# Antibody Fv variants against a Pedobacter thiol:disulfide interchange protein

Target, the Pedobacter thiol:disulfide interchange protein (residues unprefixed): MHAKTSGIRFIANMLPVAIKQAKASKKYIFVDAYADWCGPCKLLKSSTFADLQVSTFFNSHFVNVAIDMEKGGGIALAEDWDIQAYPTLLILDSTGKVVFRSVGFLRPKELLEFGRQGLNR

Starting Fv (heavy chain H: and light chain L:, each numbered sequentially): VH: EVQLQQSGPELVKPGASVKISCKASGYTFTSFDMNWMKQSPEKSLEWIGEIDPESGKTTDNQKFKAKATLTVDKSSSTAYMQLKSLTSEDSAVYYCARLDFGYWGQGTSVTVSS VL: DIVLTQSPASLAVSLGQRATISCRASESVVAKNADWVQWYQQKPGQPPKVLIYAVSKLESGVPARFSGSGSGTDFSLNIHPVEEDDIAMYFCQQWYKYTVTFGGGTKLEIK

The two are predicted to dock like this:
Amino acid sequence: MHAKTSGIRFIANMLPVAIKQAKASKKYIFVDAYADWCGPCKLLKSSTFADLQVSTFFNSHFVNVAIDMEKGGGIALAEDWDIQAYPTLLILDSTGKVVFRSVGFLRPKELLEFGRQGLNR
Amino acid sequence: EVQLQQSGPELVKPGASVKISCKASGYTFTSFDMNWMKQSPEKSLEWIGEIDPESGKTTDNQKFKAKATLTVDKSSSTAYMQLKSLTSEDSAVYYCARLDFGYWGQGTSVTVSS
Amino acid sequence: DIVLTQSPASLAVSLGQRATISCRASESVVAKNADWVQWYQQKPGQPPKVLIYAVSKLESGVPARFSGSGSGTDFSLNIHPVEEDDIAMYFCQQWYKYTVTFGGGTKLEIK
Repeated sequence: MHAKTSGIRFIANMLPVAIKQAKASKKYIFVDAYADWCGPCKLLKSSTFADLQVSTFFNSHFVNVAIDMEKGGGIALAEDWDIQAYPTLLILDSTGKVVFRSVGFLRPKELLEFGRQGLNR
Repeated sequence: EVQLQQSGPELVKPGASVKISCKASGYTFTSFDMNWMKQSPEKSLEWIGEIDPESGKTTDNQKFKAKATLTVDKSSSTAYMQLKSLTSEDSAVYYCARLDFGYWGQGTSVTVSS
Repeated sequence: DIVLTQSPASLAVSLGQRATISCRASESVVAKNADWVQWYQQKPGQPPKVLIYAVSKLESGVPARFSGSGSGTDFSLNIHPVEEDDIAMYFCQQWYKYTVTFGGGTKLEIK
């Protein structure tokens, strides 16, 4: 078995868990705000989030969480974050405050730049 | 290199069934949904549906739900579309395309002879 | 289902001039899904080839003389300057919720 880390590792739907981990590790939080019917959201998961440079960067610099904005606690978060379209990519500080966002699909180089800019906030 | 290789042309009689294959290479087959399209002579493209190759779950265009059945074989990295109860209206070129629609098979011509 | 209406169905343009192809959606595609309209070029005997994705983003390897624009229900593909290699069929495509639909196509010719 080739046990290699593949893709960005996401906490599923549980923002409080992500915040707890972010505080403990002194990291920012990367949020994939998606809906399960969203084609470009699926494409992010299949392509950009699977890129080796992207996953290496995001797994080392962020606590990553993917939240379905149309289910469970995601419904309230979509309202709080004023999510207007999917996907929306967010960077939060370790307290859960939004410090940076981008709307729409990003290719690997674009997502790396988004992450680098987010770390400067 | 991403490639989608489809099975060859089909000449079939009305009422028959046909199964078209789409063999994927150059990427992780189970990571991308597979789409199927119909292109009739003198007509635009129509989306038939998509299949998640990891779970086998499909999302079908209602127009084709009774006509087409989508399946996958993970071990051979191959997607399949079966068309049943063929009529002359099913004569077309059929394409598979990966989720991002950036990679298409070469097309499979199906001709239903009268 | 969203119906995409392309216009014109056929377009003849002189070399070096501008070709503009319109794609109109029967309902807005901007709801809670970021706009996803793609444009394709298809030459005889070949599968479609993506030119533009996500309304206006240029696919890798596609010349900069192709551009896309639009929002809501109205989207456009522009080709400027038109070259002889551009003789083809052009299709728009949308990706909204669980469905994919295509425009009826536009045949581009050089006059």

All structures and binding effects are computed predictions, not measurements.

## The heavy-chain loops and CDR-L1

Mutant 1, H:p.Phe32Leu/H:p.Asp33Thr/L:p.Asn33Asp/L:p.Tyr53Arg, is predicted to be very harmful relative to the starting design, which is the initial reference. In the reference, H:Phe32 rests on Ser46 and Ser47, H:Asp33 forms a salt bridge with Lys42, L:Asn33 touches Trp37, and L:Tyr53 hydrogen-bonds to Arg107. The mutant cannot be placed reliably on the target. Repulsion between L:Arg53 and Arg107 is one plausible cause.

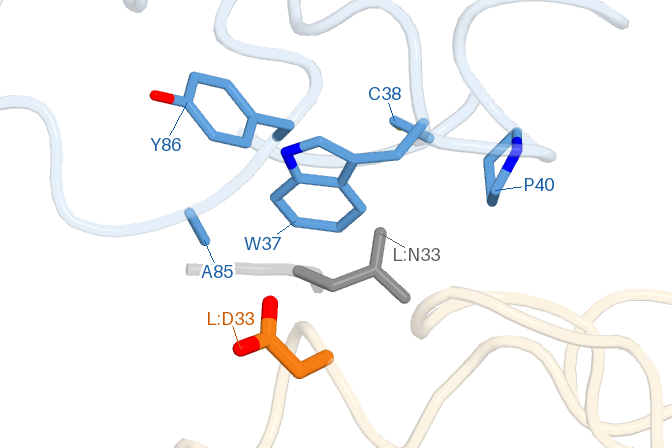
L:p.Asn33Asp near Trp37 and Tyr86, with the old side chain gray, the new one orange and target residues blue. Throughout, dashed lines are the polar contacts of just the one model drawn; the discussion ignores those that don't recur across predictions.

With mutant 2, H:p.Leu99Tyr/L:p.Ala34Tyr, the modelled interaction gets much weaker. H:Leu99 in CDR-H3 normally lies against Lys42 and Leu43, while L:Ala34 in CDR-L1 shares a backbone hydrogen bond with Tyr86. No dependable pose emerges, perhaps because one or both sites lack room for an aromatic ring.

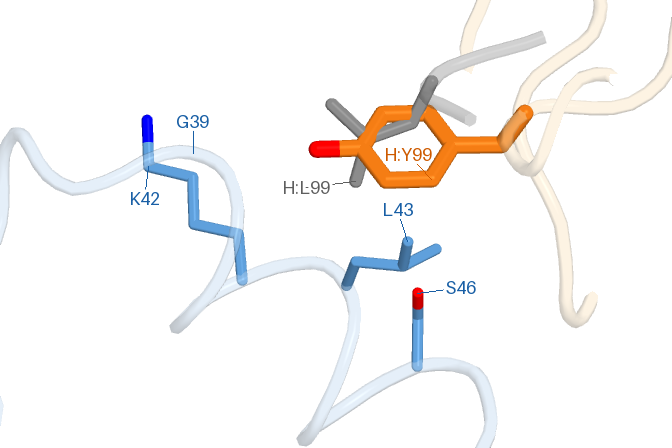
H:p.Leu99Tyr with target Lys42, Leu43 and Ser46.

Mutant 3, H:p.Leu99Gln/L:p.Lys32Arg/L:p.Asp35Tyr/L:p.Tyr98Phe, is predicted to improve binding and becomes the reference. H:Gln99 keeps the Leu43 contact, and its amide takes over a hydrogen bond to Ser46 from the H:Ser31 backbone. L:Lys32 met only Tyr86, whereas L:Arg32 spans Ile83, Gln84 and Tyr86, hydrogen-bonding to Tyr86 and the Ile83 backbone. L:Asp35 had no stable partner, but L:Tyr35 covers Ala85, Val103 and Gly104. The backbone bonds to Tyr86 move from L:32 and L:34 to L:33 and L:35, and L:Phe98 stays on Trp37. Broader coverage by CDR-L1 is a likely benefit, though no edit is tested alone.

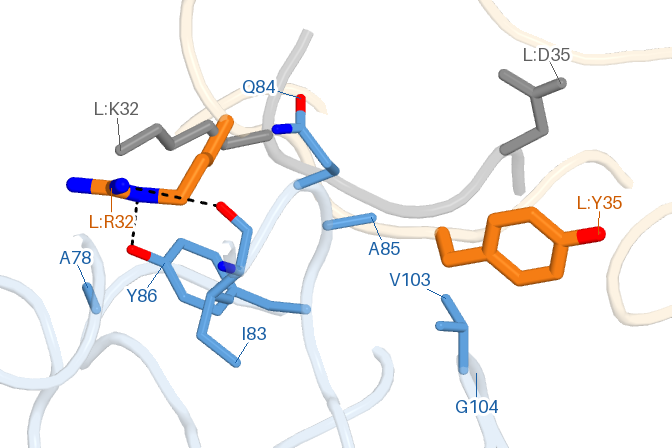
L:p.Lys32Arg/L:p.Asp35Tyr with target Ile83 to Tyr86, Val103 and Gly104.

Predicted binding is far weaker for mutant 4, H:p.Asp100Leu/L:p.Arg32Thr/L:p.Tyr35Asp/L:p.Tyr53Phe. Its placement is uncertain. Threonine probably cannot match the reach of L:Arg32, and aspartate gives up the ring lying over Val103 and Gly104. The other edits remove the hydroxyl of L:Tyr53, an Arg107 partner, and alter a Leu43 contact, so the causes cannot be separated.

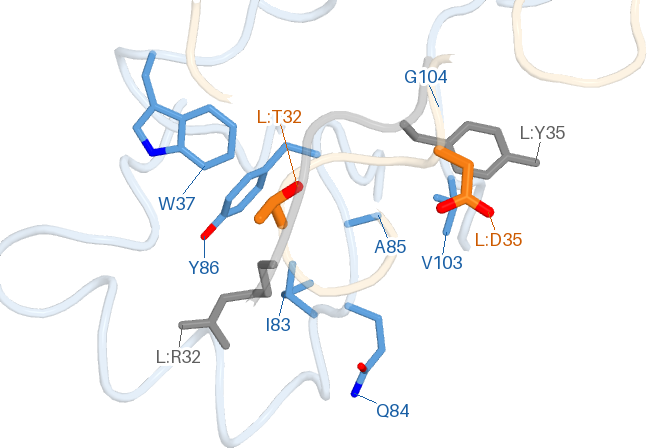
L:p.Arg32Thr/L:p.Tyr35Asp laid onto the reference pose, near target Ile83 to Tyr86 and Val103.

Mutant 5, H:p.Gln99Ile/L:p.Arg32Lys/L:p.Tyr35Asp/L:p.Phe98Asn, is markedly inferior by the score. It also lacks a trustworthy pose. The two CDR-L1 edits restore the starting residues, isoleucine cannot make the side-chain hydrogen bond to Ser46, and asparagine offers Trp37 little nonpolar surface. Any of these may contribute.

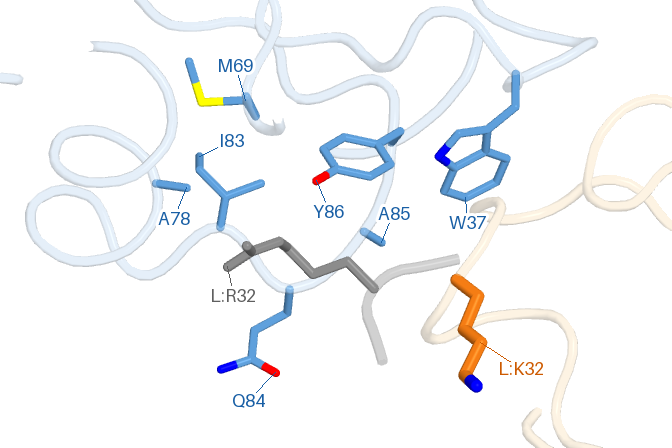
L:p.Arg32Lys with target Ile83, Gln84 and Tyr86.

Mutant 6, H:p.Gln99Ile/L:p.Tyr35Asn, is predicted to impair binding severely. The complex is poorly defined even with L:Arg32 and L:Phe98 intact. An uncharged residue now occupies L:35, which points to the missing ring, the missing Ser46 bond or both, rather than charge alone.

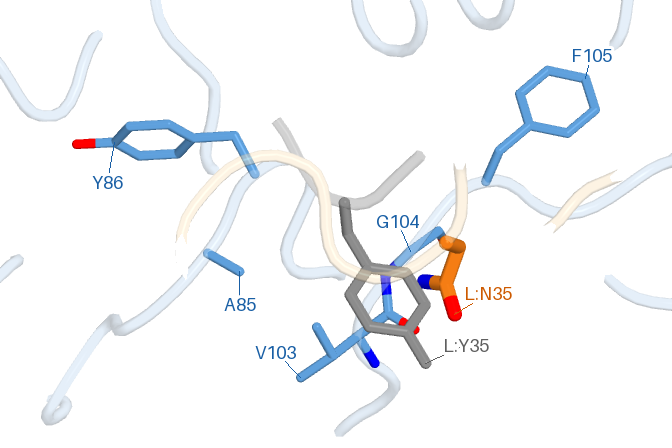
L:p.Tyr35Asn with target Ala85, Tyr86, Val103 and Gly104.

For mutant 7, H:p.Glu54Asp/L:p.Tyr35Asp/L:p.Phe98Tyr, the modelled interaction gets far weaker. Again no reliable pose forms. H:Glu54 has no persistent target contact, and tyrosine at L:98 met Trp37 in the starting design just as phenylalanine does. Loss of L:Tyr35 is therefore the leading suspect, although the starting design did adopt a pose with aspartate there.

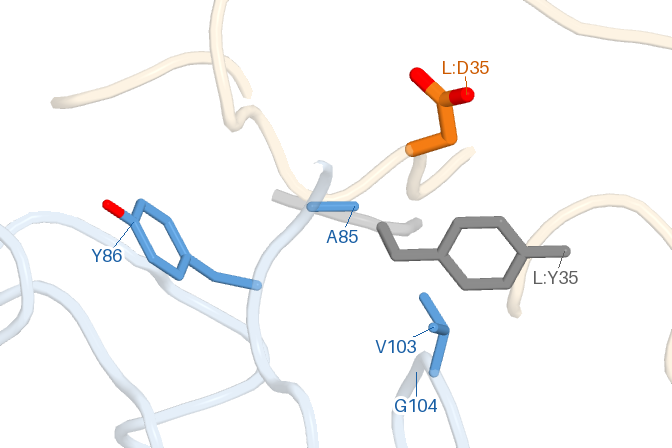
L:p.Tyr35Asp with target Ala85, Tyr86, Val103 and Gly104.

## The light-chain loops and their neighbors

Mutant 8, L:p.Ala31Gly/L:p.Ala54Val, is predicted to be helpful and is carried forward as the reference. Neither alanine had a lasting target contact, and L:Gly31 has none either. L:Val54 in CDR-L2 now reaches Phe105, and the adjacent L:Tyr53 gains a hydrogen bond to Glu110. The valine plausibly fills a hydrophobic gap, though the glycine could also help by changing loop flexibility.

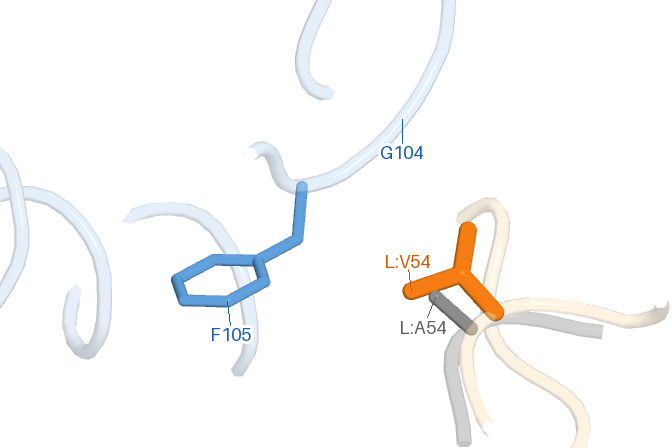
L:p.Ala54Val with target Gly104 and Phe105.

Mutant 9, L:p.Asn33Asp/L:p.Tyr35Phe/L:p.Val54Ala/L:p.Phe98Leu, is predicted to be strongly harmful. L:Asp33 retains the backbone bond to Tyr86 and L:Leu98 still meets Trp37, but L:Phe35 holds none of the tyrosine's contacts. L:Ala54 falls short of Phe105, and the bond from L:Tyr53 to Glu110 disappears. New contacts at Leu43 and Ser46 apparently do not compensate. In this combination, a ring alone does not keep L:35 seated.

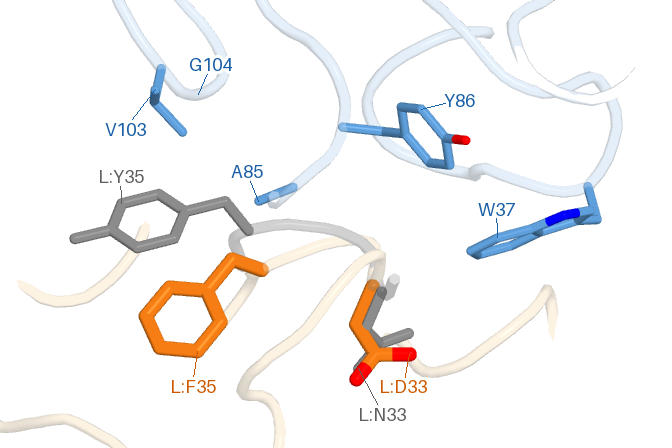
L:p.Asn33Asp/L:p.Tyr35Phe with target Trp37, Tyr86, Val103 and Gly104.

Predicted binding is much weaker in mutant 10, H:p.Phe32Thr/H:p.Glu50Lys/L:p.Arg32Tyr/L:p.Asn33Trp. No convincing pose is found. H:Phe32 had covered Leu43 and Ser47, and H:Glu50 only grazed Lys42, which a lysine might repel. The two aromatic residues replace L:Arg32, with its hydrogen bonds, and the compact L:Asn33, and may crowd the loop against Tyr86.

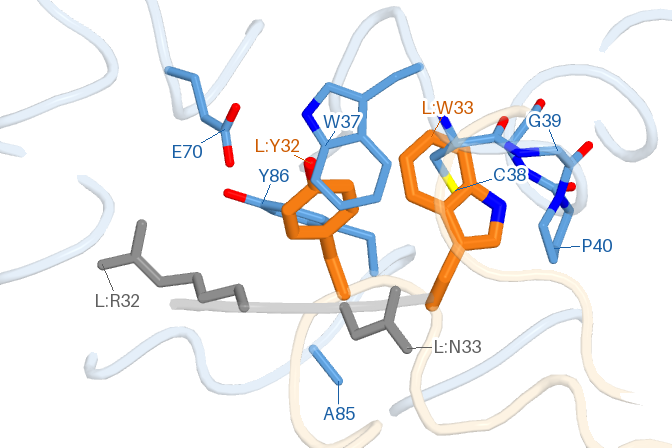
L:p.Arg32Tyr/L:p.Asn33Trp laid onto the reference pose, near target Trp37, Ala85 and Tyr86.

Mutant 11, H:p.Phe32Leu/L:p.Glu59Ile/L:p.Phe98Tyr, is inferior by the score. H:Leu32 touches Ser46 instead of Leu43 and Ser47. The framework residue L:Glu59 had formed a salt bridge with Arg107, which isoleucine merely brushes. L:Tyr98 preserves the Trp37 contact, while L:Arg32 loses its hydrogen bond to Tyr86. The lost charge pair and the reduced coverage of Leu43 are both credible causes.

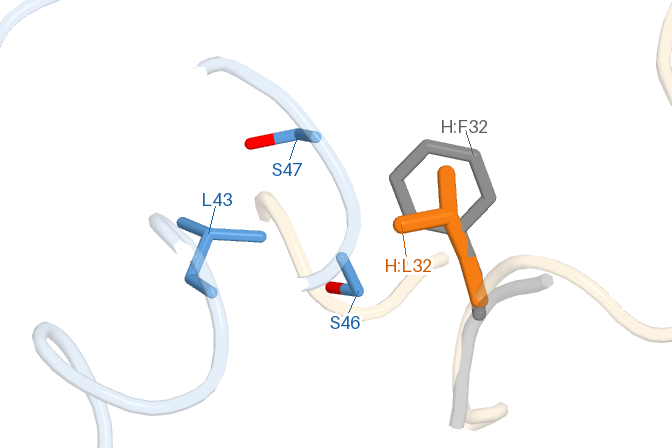
H:p.Phe32Leu with target Leu43, Ser46 and Ser47.

Mutant 12, H:p.Asp100Thr/L:p.Trp95Gly/L:p.Phe98Leu, is predicted to impair binding greatly. H:Thr100 still meets Leu43, but glycine leaves Gly39 and Pro40 almost uncovered, and L:Leu98 shifts from Trp37 to Lys42. L:Tyr35 loses its Tyr86 bond and Val103 contact, and H:Phe32 leaves Leu43, despite new light-chain contacts at Trp37 and Gly39. Glycine and proline offer a shallow surface suited to a flat ring, so removing L:Trp95 probably unsettles the wider fit.

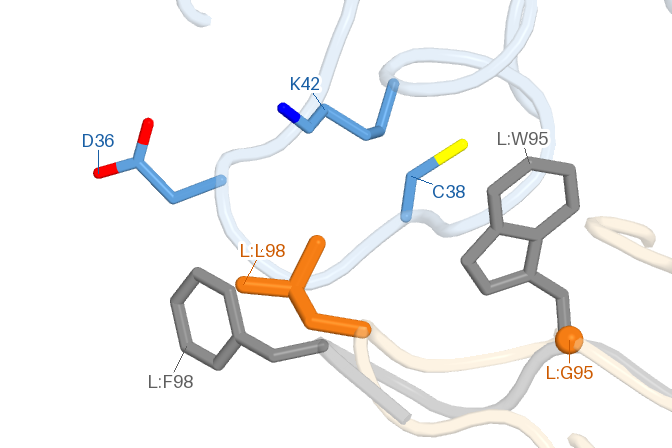
L:p.Phe98Leu/L:p.Trp95Gly with the old binder laid onto the new pose, near target Asp36, Cys38 and Lys42.

## The surfaces facing Trp37 to Ser47

Mutant 13, L:p.Asn33Ser/L:p.Ala34Val, is predicted to be harmless but no better, so the reference stays. L:Ser33 keeps the backbone bond to Tyr86 and adds one to Gln84. L:Val34 extends the alanine's Pro40 contact to Trp37 and Cys38. L:Arg32 loses its hydrogen bond to Tyr86, which may offset these additions.

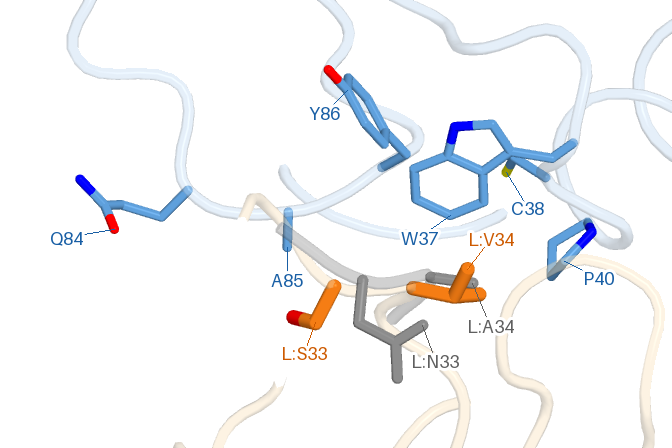
L:p.Ala34Val/L:p.Asn33Ser with target Trp37, Cys38, Pro40, Gln84 and Tyr86.

In mutant 14, H:p.Phe32Tyr/L:p.Arg32Leu/L:p.Phe98Lys, the modelled interaction gets much weaker. H:Tyr32 keeps Leu43 and Ser47, and L:Lys98 remains beside Trp37. L:Leu32, however, abandons Ile83, Gln84 and Tyr86 for Trp37. Also lost are the contact of L:Ala34 with Pro40 and the bonds from L:Tyr35 to Tyr86 and from L:Lys57 to the Phe105 backbone. This suggests that the arginine's polar tip helps position the light chain.

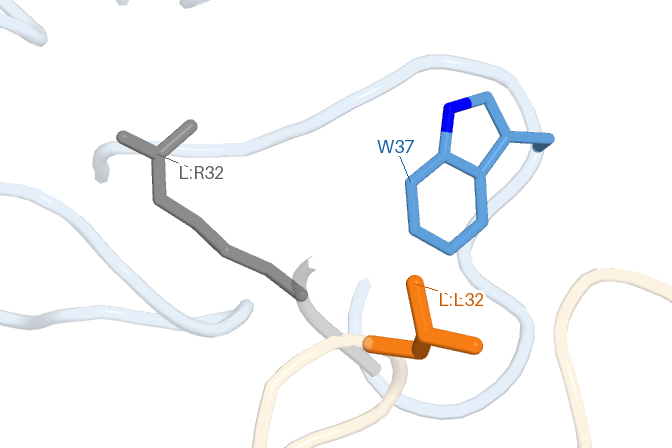
L:p.Arg32Leu with the old binder laid onto the new pose, near target Trp37.

Predicted binding is weaker for mutant 15, H:p.Phe32Ile/L:p.Asn33Asp. H:Ile32 holds Leu43 but no longer reaches Ser47, and L:Asp33 keeps the backbone bond to Tyr86. The smaller side chain at H:32 or the new charge at L:33 could be responsible; the contacts do not settle which.

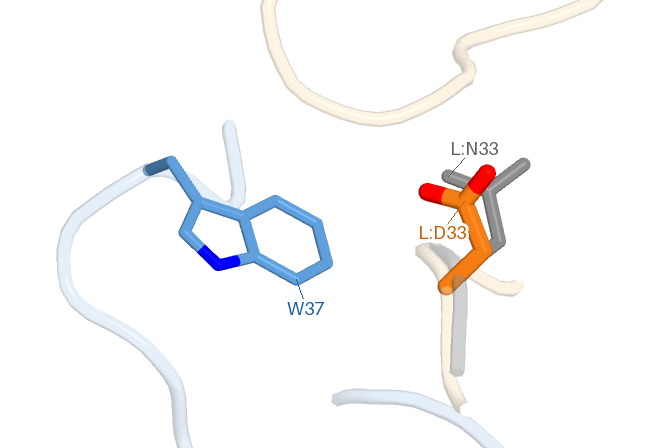
L:p.Asn33Asp with target Trp37.

Mutant 16, H:p.Asp33Tyr/H:p.Phe101Leu/L:p.Ala34Val, is superior by the score and becomes the reference. H:Tyr33 trades the salt bridge with Lys42 for a ring lying against that side chain, while H:Glu50 supplies a charge partner. Neither residue at H:101 makes steady contact. L:Val34 again spans Trp37, Cys38 and Pro40, and L:Arg32 again loses its Tyr86 bond. L:Phe98 gains Cys38, Gly39 and a backbone bond to Trp37. Since the valine gave no net gain in mutant 13, the heavy-chain edits may contribute, although that mutant also changed L:33.

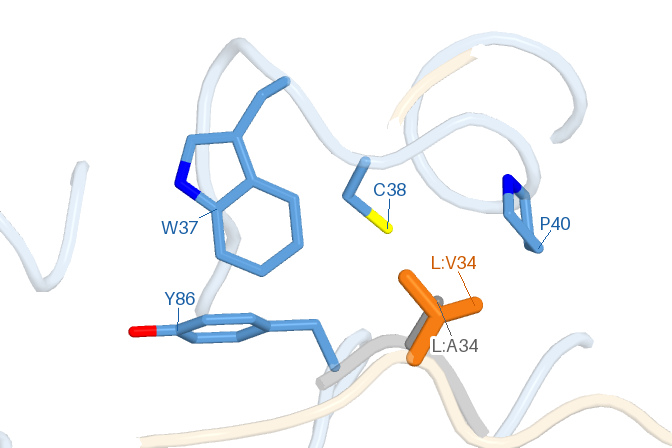
L:p.Ala34Val with target Trp37, Cys38, Pro40 and Tyr86.

Mutant 17, H:p.Glu50Asp/L:p.Tyr53Asn, is predicted to be very harmful. H:Asp50 keeps the charge but seems too short for the salt bridge, scarcely reaching Lys42. L:Asn53 just skims Arg107, where the tyrosine lay against Arg107 and Glu110 and hydrogen-bonded to the latter. L:Phe98 also loses its newly gained contacts. Reach appears to matter at one or both positions.

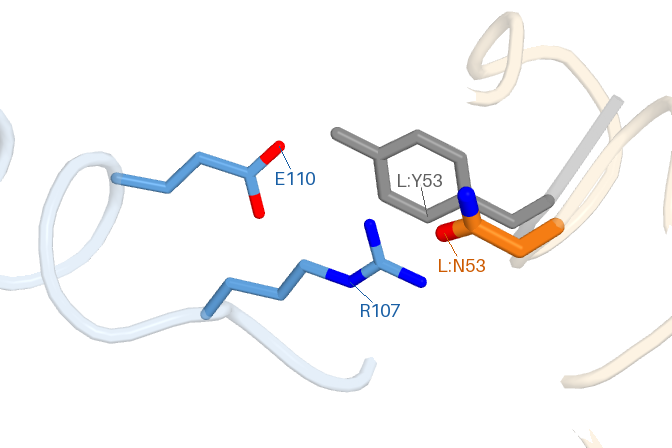
L:p.Tyr53Asn with target Arg107 and Glu110.

## The whole interface

The best design overall is mutant 16, which also carries the edits of mutants 3 and 8. Its predicted binding is far stronger than that of the start, and its interface is modelled with confidence.

Final Fv: VH: EVQLQQSGPELVKPGASVKISCKASGYTFTSFYMNWMKQSPEKSLEWIGEIDPESGKTTDNQKFKAKATLTVDKSSSTAYMQLKSLTSEDSAVYYCARQDLGYWGQGTSVTVSS VL: DIVLTQSPASLAVSLGQRATISCRASESVVGRNVYWVQWYQQKPGQPPKVLIYVVSKLESGVPARFSGSGSGTDFSLNIHPVEEDDIAMYFCQQWYKFTVTFGGGTKLEIK

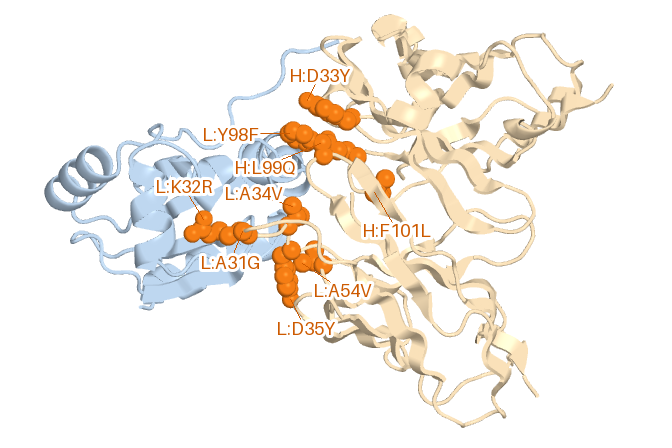
The final complex, with the target pale blue, the binder pale orange and side chains that differ from the start as orange spheres.

The predictions favor a CDR-L1 that follows the target backbone at Tyr86, bonding through L:33 and L:35. Tyrosine is favored at L:35, over Val103 and Gly104, and arginine at L:32, where it binds the Ile83 backbone and, in the final model, pairs with Glu79. The patch from Trp37 to Pro40 suits aromatic rings at L:95 and L:98 and a compact nonpolar residue at L:34. L:Trp36 bridges Pro40, Leu43 and Phe105, with L:Val54 also covering Phe105.

Around this largely nonpolar center, the predictions favor long side chains with matching polarity: H:Glu50 for Lys42, H:Gln99 for Ser46, L:Glu59 for Arg107, and L:Tyr53 and L:Lys57 for Glu110. Aromatic residues at H:32 and H:33 cover Leu43, Ser47 and Lys42.

The models disfavor combinations that replace L:Tyr35, L:Arg32 or L:Trp95, shorten the polar partners, put positive charge beside Lys42 or Arg107, or add bulky rings at L:33, L:34 or H:99. Every mutant carries several edits, so these preferences are inferred from combinations rather than established residue by residue.